# Reading a nanobody interface on a plant Gnk2-homologous domain

This nanobody covers one face of a β-sheet, its neighbouring loops and the C-terminal tail of the Gnk2-homologous domain from Arabidopsis thaliana putative cysteine-rich repeat secretory protein 27. No experiments stand behind the structures or binding outcomes here; all are computed predictions.

Target: YLHHKCNNTEGKYSHGSAFEKYINLALRAIDSDNYLNGFAYIERGEDPNKVFVMYQCRGDSYGSKCKSCISAAISGLRRRCPKSKGAVIWYDQCLFEISTINS

Starting nanobody: QVQLQESGGGLVQAGGSLRLSCAASGYTVSTGLMAWYRQAPGKEREFVAAINRVGLTNYADSVKGRFTISRDNAKNTVYLQMNSLKPEDTAVYYCAAIVRRGLRYTRYWGQGTQVTVSS

Numbering is sequential along each chain, with no antibody scheme. Every round mutates the current lead, meaning the best nanobody so far.

## CDR3 at the tail, CDR2 on the sheet

Round 1 puts asparagine in place of Arg104, which salt-bridges target Glu10, and glutamine in place of Tyr105, which lies against target Glu97, Ser99 and Ile101. Predicted affinity falls sharply. No reliable pose emerges, so lost charge pairing and packing are only plausible causes.

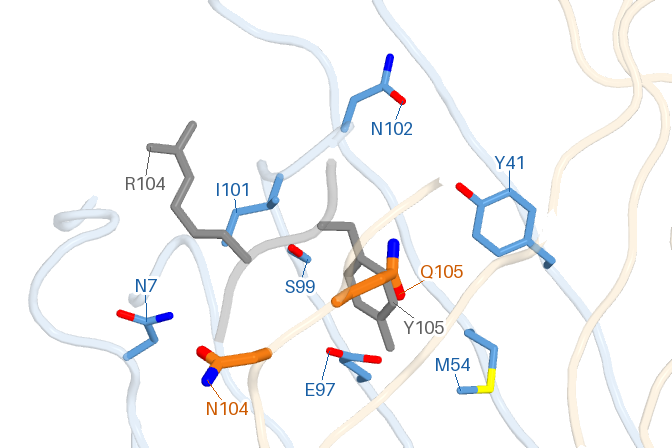
Asparagine at 104 and glutamine at 105 near target Glu97 and Asn102, with old side chains gray, new ones orange and target residues blue. Only one of the repeated predictions is pictured each time, with dashes for its possible hydrogen bonds; the discussion ignores those that don't recur across predictions.

Round 2 tries valine in place of Asn52, which hydrogen-bonds to target Gln56, and tryptophan in place of Tyr105, which does likewise with target Glu97. This variant is probably a weaker binder than the current lead. Trp105 keeps its hydrogen bond and reaches target Phe52 and Met54, while Val52 can only pack. Its lost bond may matter, but either mutation could be responsible.

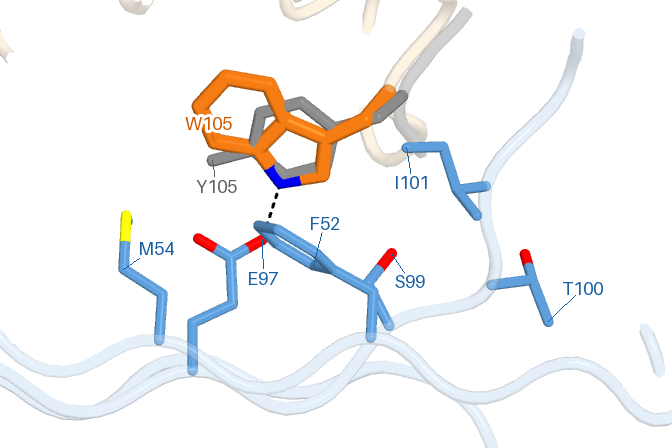
Tryptophan in place of Tyr105, with target Phe52, Met54 and Glu97.

Round 3 puts valine in place of Asn58, which touches target Phe39 and Ala40 and hydrogen-bonds to the target's Tyr41 backbone. We'd expect binding on par with the current lead, which stays. Val58 retains only the Phe39 contact; small packing gains elsewhere may compensate.

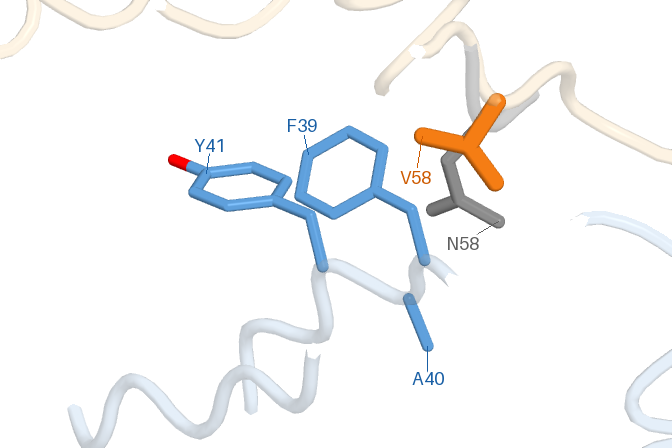
Valine in place of Asn58, with target Phe39, Ala40 and Tyr41.

Round 4 tests leucine in place of Tyr105, the hydrogen-bond partner of target Glu97. It likely ranks alongside the current lead and is not kept. Leucine loses that bond but still covers target Glu97, Ser99 and Ile101, suggesting that hydrophobic coverage matters more than the hydroxyl.

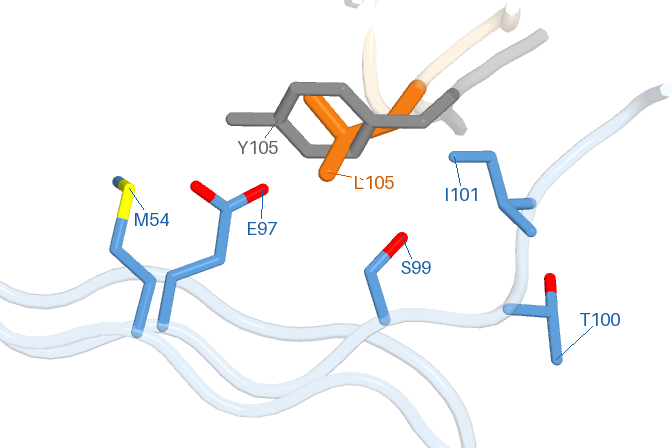
Leucine in place of Tyr105, with target Glu97, Ser99 and Ile101.

Round 5 puts tryptophan in place of Asn52, which contacts target Phe39 and Gln56. Bottom line: poorer predicted binding. The indole touches both without hydrogen-bonding to Gln56, so this site seems to prefer a compact polar group.

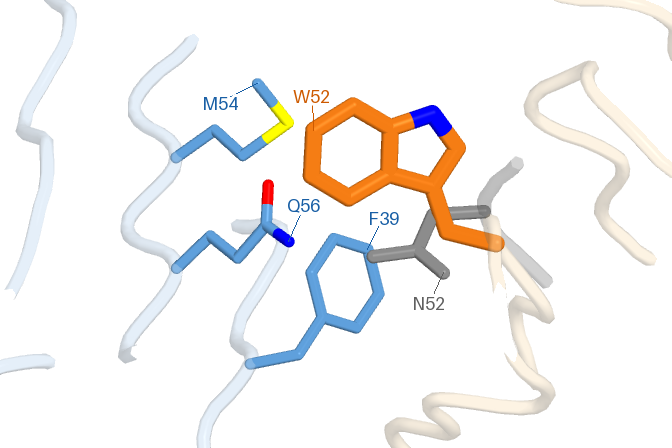
Tryptophan in place of Asn52, with target Phe39, Met54 and Gln56.

Round 6 combines methionine in place of Leu33, which rests on target Phe39 and Tyr41, with asparagine in place of Tyr105, over target Glu97 and Ile101. Computed affinity drops steeply, and the pose is uncertain. Asparagine may be too short and polar to cover the patch, though methionine could contribute.

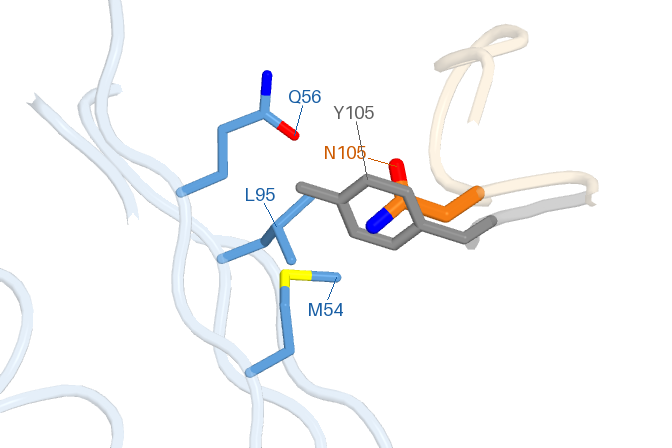
Asparagine in place of Tyr105, with the old binder overlaid on the new pose beside target Met54, Gln56 and Leu95.

Round 7 puts serine in place of both Asn58, at the target's Tyr41 backbone, and Arg107, which salt-bridges target Glu43 but sits near target Lys50. This is probably the stronger binder, and it becomes the current lead. Ser58 keeps the hydrogen bond and adds packing against Tyr41, while Ser107 sheds both attraction and repulsion. Either change could explain the gain.

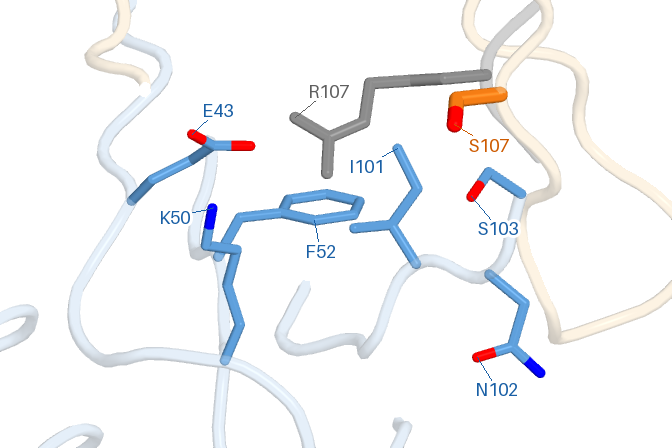
Serine in place of Arg107, with target Glu43, Lys50 and Asn102.

## Across the sheet and along its edges

Round 8 tries glutamine in place of Leu103, which touches target Lys5 and Asn7, and threonine in place of Tyr105, whose contacts now include target Phe52 and Met54. We'd expect much weaker binding than the current lead's. Reduced nonpolar coverage is a reasonable guess, but there is no trustworthy pose to inspect.

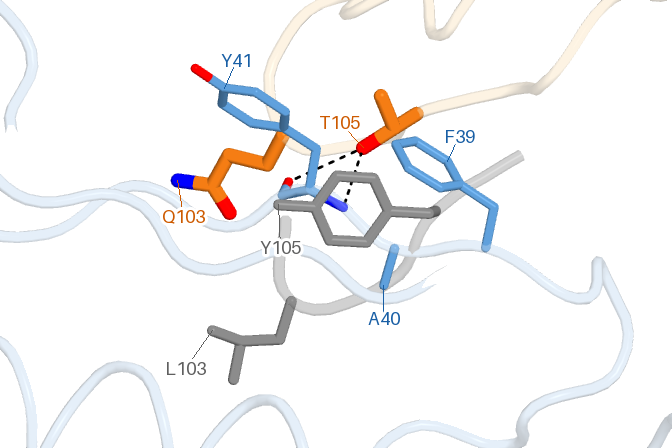
Glutamine at 103 and threonine at 105, with the old binder overlaid on the new pose beside target Phe39 and Tyr41.

Round 9 puts methionine in place of Leu33 and tyrosine in place of Ser58; both old residues touch target Phe39 and Tyr41. The variant likely ranks far below the current lead, and its placement is unresolved. Tyrosine may crowd the strand, although methionine also featured in round 6.

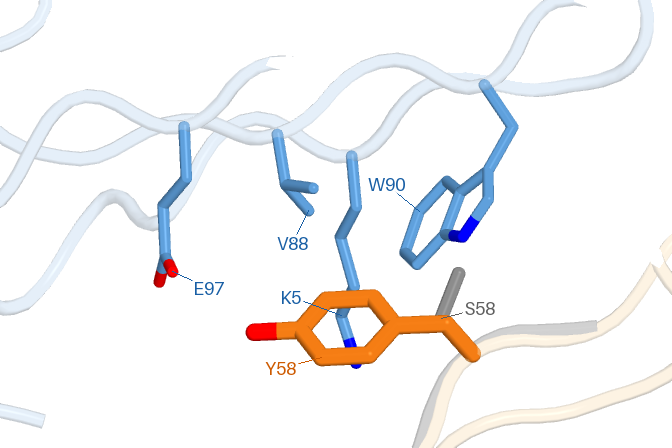
Tyrosine in place of Ser58, with the old binder overlaid on the new pose beside target Lys5, Val88 and Trp90.

Round 10 tests aspartate in place of Val54, which only grazes target Gln56, and arginine in place of Ser107, which contacts target Ile101 and Asn102. Bottom line: improved predicted binding, and both mutations carry forward. Asp54 hydrogen-bonds to Gln56, whose amide suits a carboxylate partner, and Arg107 regains the bridge to target Glu43. This round alone cannot divide the credit.

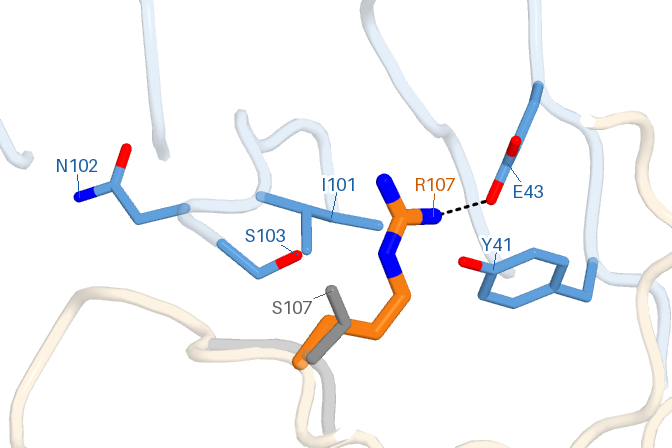
Arginine in place of Ser107, with target Glu43, Ile101 and Asn102.

Round 11 puts leucine in place of Ser58, bonded to the target's Tyr41 backbone, and serine in place of Arg107, paired with target Glu43. Modelled affinity probably decreases. Both interactions disappear and the pose shifts, perhaps to accommodate the larger leucine.

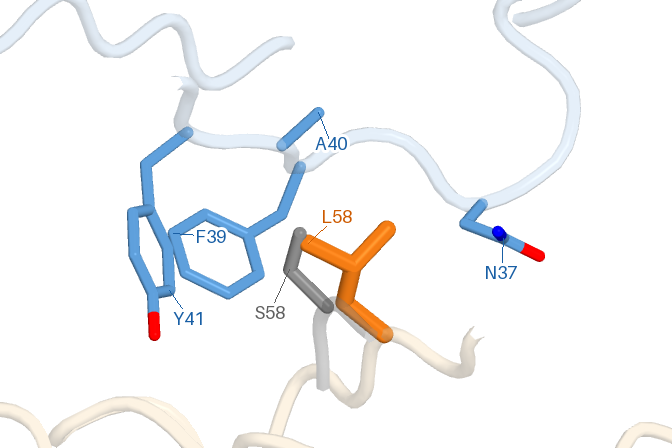
Leucine in place of Ser58, with target Phe39, Ala40 and Tyr41.

Round 12 puts valine in place of both Leu56, on target Phe39 and Gln56, and Tyr105, spanning target Phe52, Glu97, Ser99 and Ile101. This is predicted to be a far weaker binder than the current lead. Val56 trades target Gln56 for Asn37. Val105 touches only Phe52 and loses the backbone bond to target Asn102, suggesting that it lacks the necessary reach.

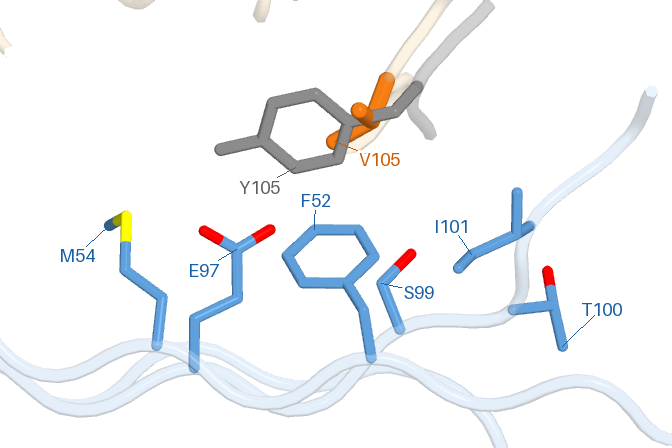
Valine in place of Tyr105, with target Phe52, Glu97 and Ile101.

Round 13 tries tyrosine in place of Thr57, which skims target Asn37 and Phe39, and glutamate in place of Leu103, on target Lys5 and Asn7. We'd expect similar binding, and the current lead stays. Tyr57 remains peripheral, while Glu103 swaps Lys5 packing for a hydrogen bond to target Thr9, plausibly an even trade.

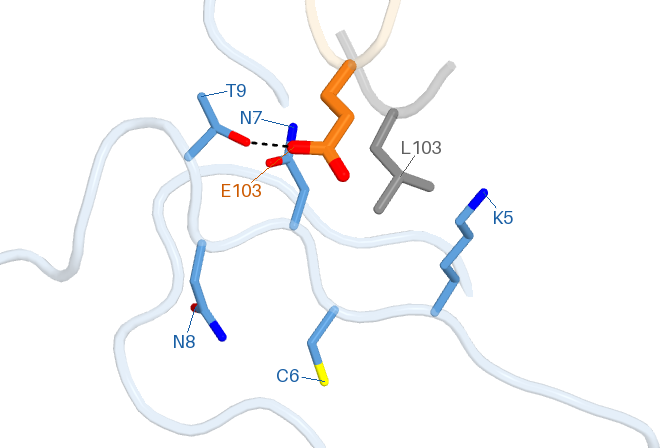
Glutamate in place of Leu103, with target Lys5, Asn7 and Thr9.

Round 14 puts phenylalanine in place of Asn52 and glycine in place of Leu56, both neighbours of target Phe39 and Gln56. The variant likely ranks far below the current lead. No dependable complex is modelled, but removing a hydrogen-bonding group and a packing side chain together could undermine CDR2.

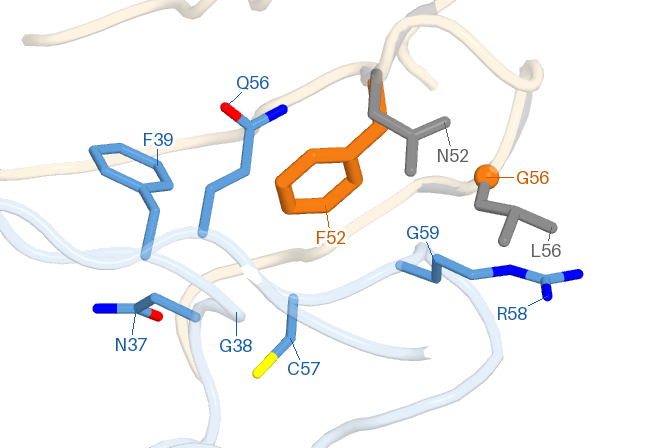
Phenylalanine at 52 and glycine at 56, with the old binder overlaid on the new pose beside target Phe39 and Gln56.

## The base of CDR3 and the target's Tyr41 strand

Round 15 tests tyrosine in place of Arg104 and lysine in place of Arg107; the arginines bridge to target Glu10 and Glu43, respectively. Bottom line: poorer predicted binding. Lys107 keeps its bridge, whereas Tyr104 only leans on target Asn102. That makes the lost Glu10 pairing the likelier, though unisolated, cause.

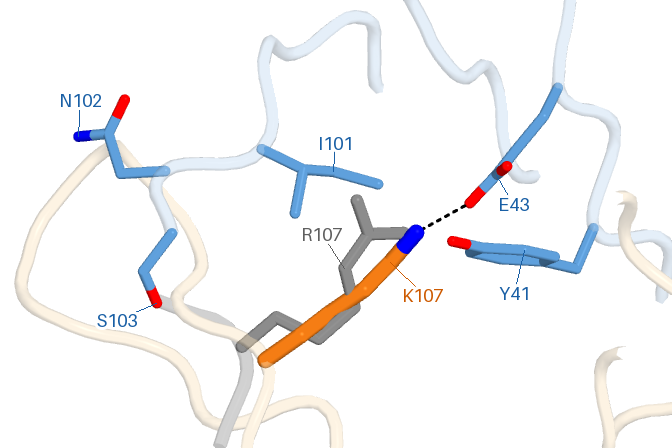
Lysine in place of Arg107, with target Glu43, Ile101 and Ser103.

Round 16 changes one residue, putting serine in place of Arg107, which lies near target Glu43, Lys50 and Ile101. Predicted affinity increases, giving a new current lead. Ser107 keeps just its backbone bond to target Asn102, and binder Ile98 now touches Ile101. Arginine's bulk or proximity to Lys50 may cost more than its salt bridge earns. This design differs from round 7's only by Asp54, so the two successive gains support that mutation too.

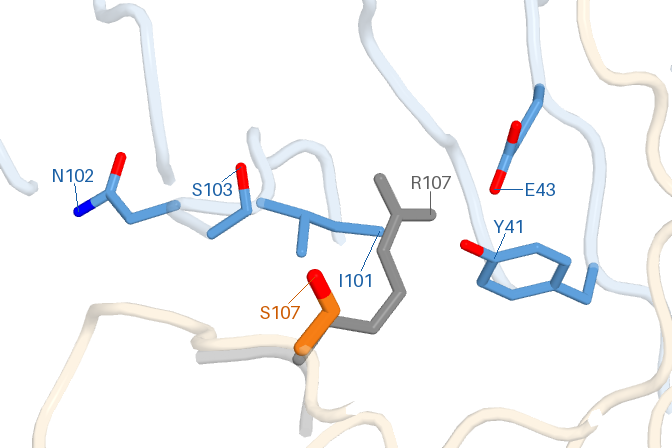
Serine in place of Arg107, with target Glu43, Ile101 and Asn102.

Round 17 puts isoleucine in place of Ser58, the partner of the target's Tyr41 backbone. Versus the current lead, this is probably the weaker binder. Ile58 reaches target Asn37 but loses the hydrogen bond, and binder Tyr37 lets go of target Glu43. Since valine was tolerated without that bond, extra bulk is likely part of the problem.

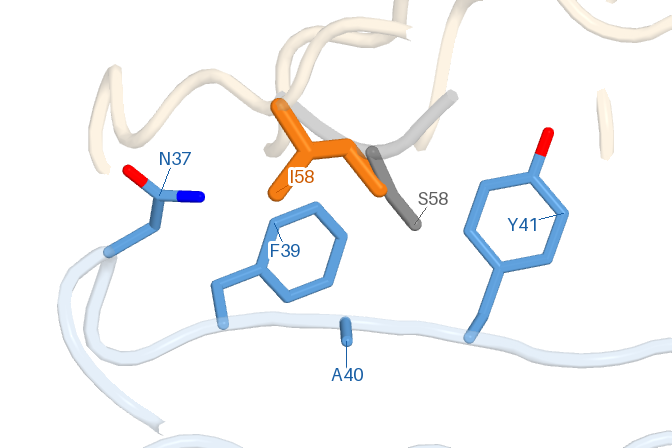
Isoleucine in place of Ser58, with target Asn37, Phe39 and Tyr41.

Round 18 combines aspartate in place of Ser58, on that same strand, with arginine in place of Ser107, backbone-bonded to target Asn102. We'd expect binding on par with the current lead, so neither is kept. Asp58 preserves the bond to the target's Tyr41 backbone, and Arg107 recovers its mixed charge contacts. The contacts don't clearly explain why arginine carries no net cost here.

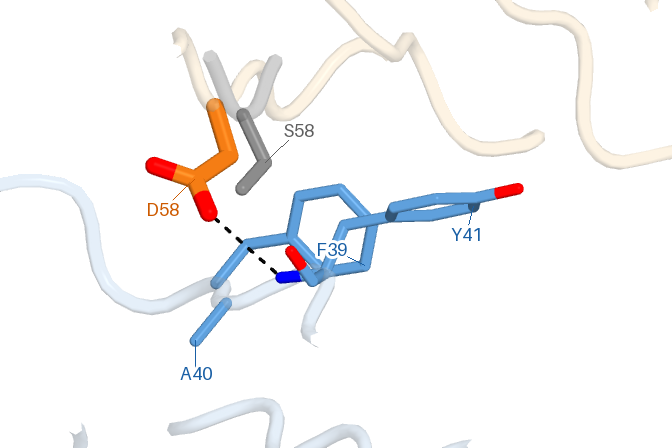
Aspartate in place of Ser58, with target Phe39, Ala40 and Tyr41.

## The whole interface

The best design comes from round 16, with aspartate in place of Val54 and serine in place of both Asn58 and Arg107. It is predicted to bind far better than the start, with a confidently modelled interface.

Final nanobody: QVQLQESGGGLVQAGGSLRLSCAASGYTVSTGLMAWYRQAPGKEREFVAAINRDGLTSYADSVKGRFTISRDNAKNTVYLQMNSLKPEDTAVYYCAAIVRRGLRYTSYWGQGTQVTVSS

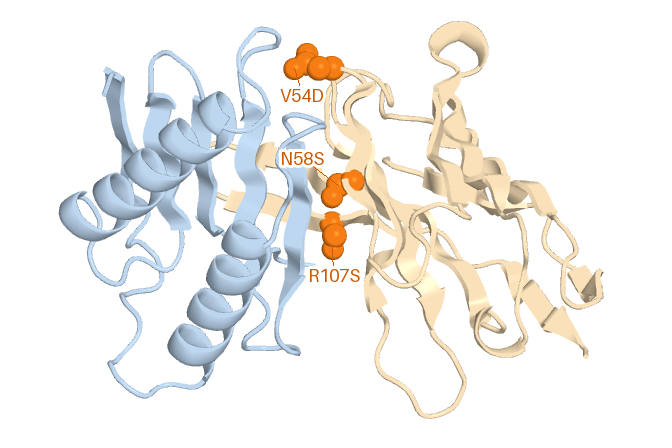
The final complex, with the target pale blue, the binder pale orange and side chains changed from the start as orange spheres.

The predictions favor tyrosine or leucine at binder position 105, covering target Glu97, Ser99 and Ile101 while the CDR3 backbone pairs with target Asn102. In CDR2, they favor compact hydrogen-bonding residues, Asn52 and Asp54, facing target Gln56, with Leu56 packed alongside. Position 58 does best with something small, such as serine, against the target's Tyr41 strand. Serine also suits 107, while 57 and 103 appear to allow some variation. Binder Leu33 and Arg104 look worth keeping, though neither was mutated alone.

The predictions disfavor nonpolar replacements at 52 and bulky hydrophobes at 58. Small or amide side chains at 105 also look risky, since every double mutant carrying one is predicted to bind far more weakly.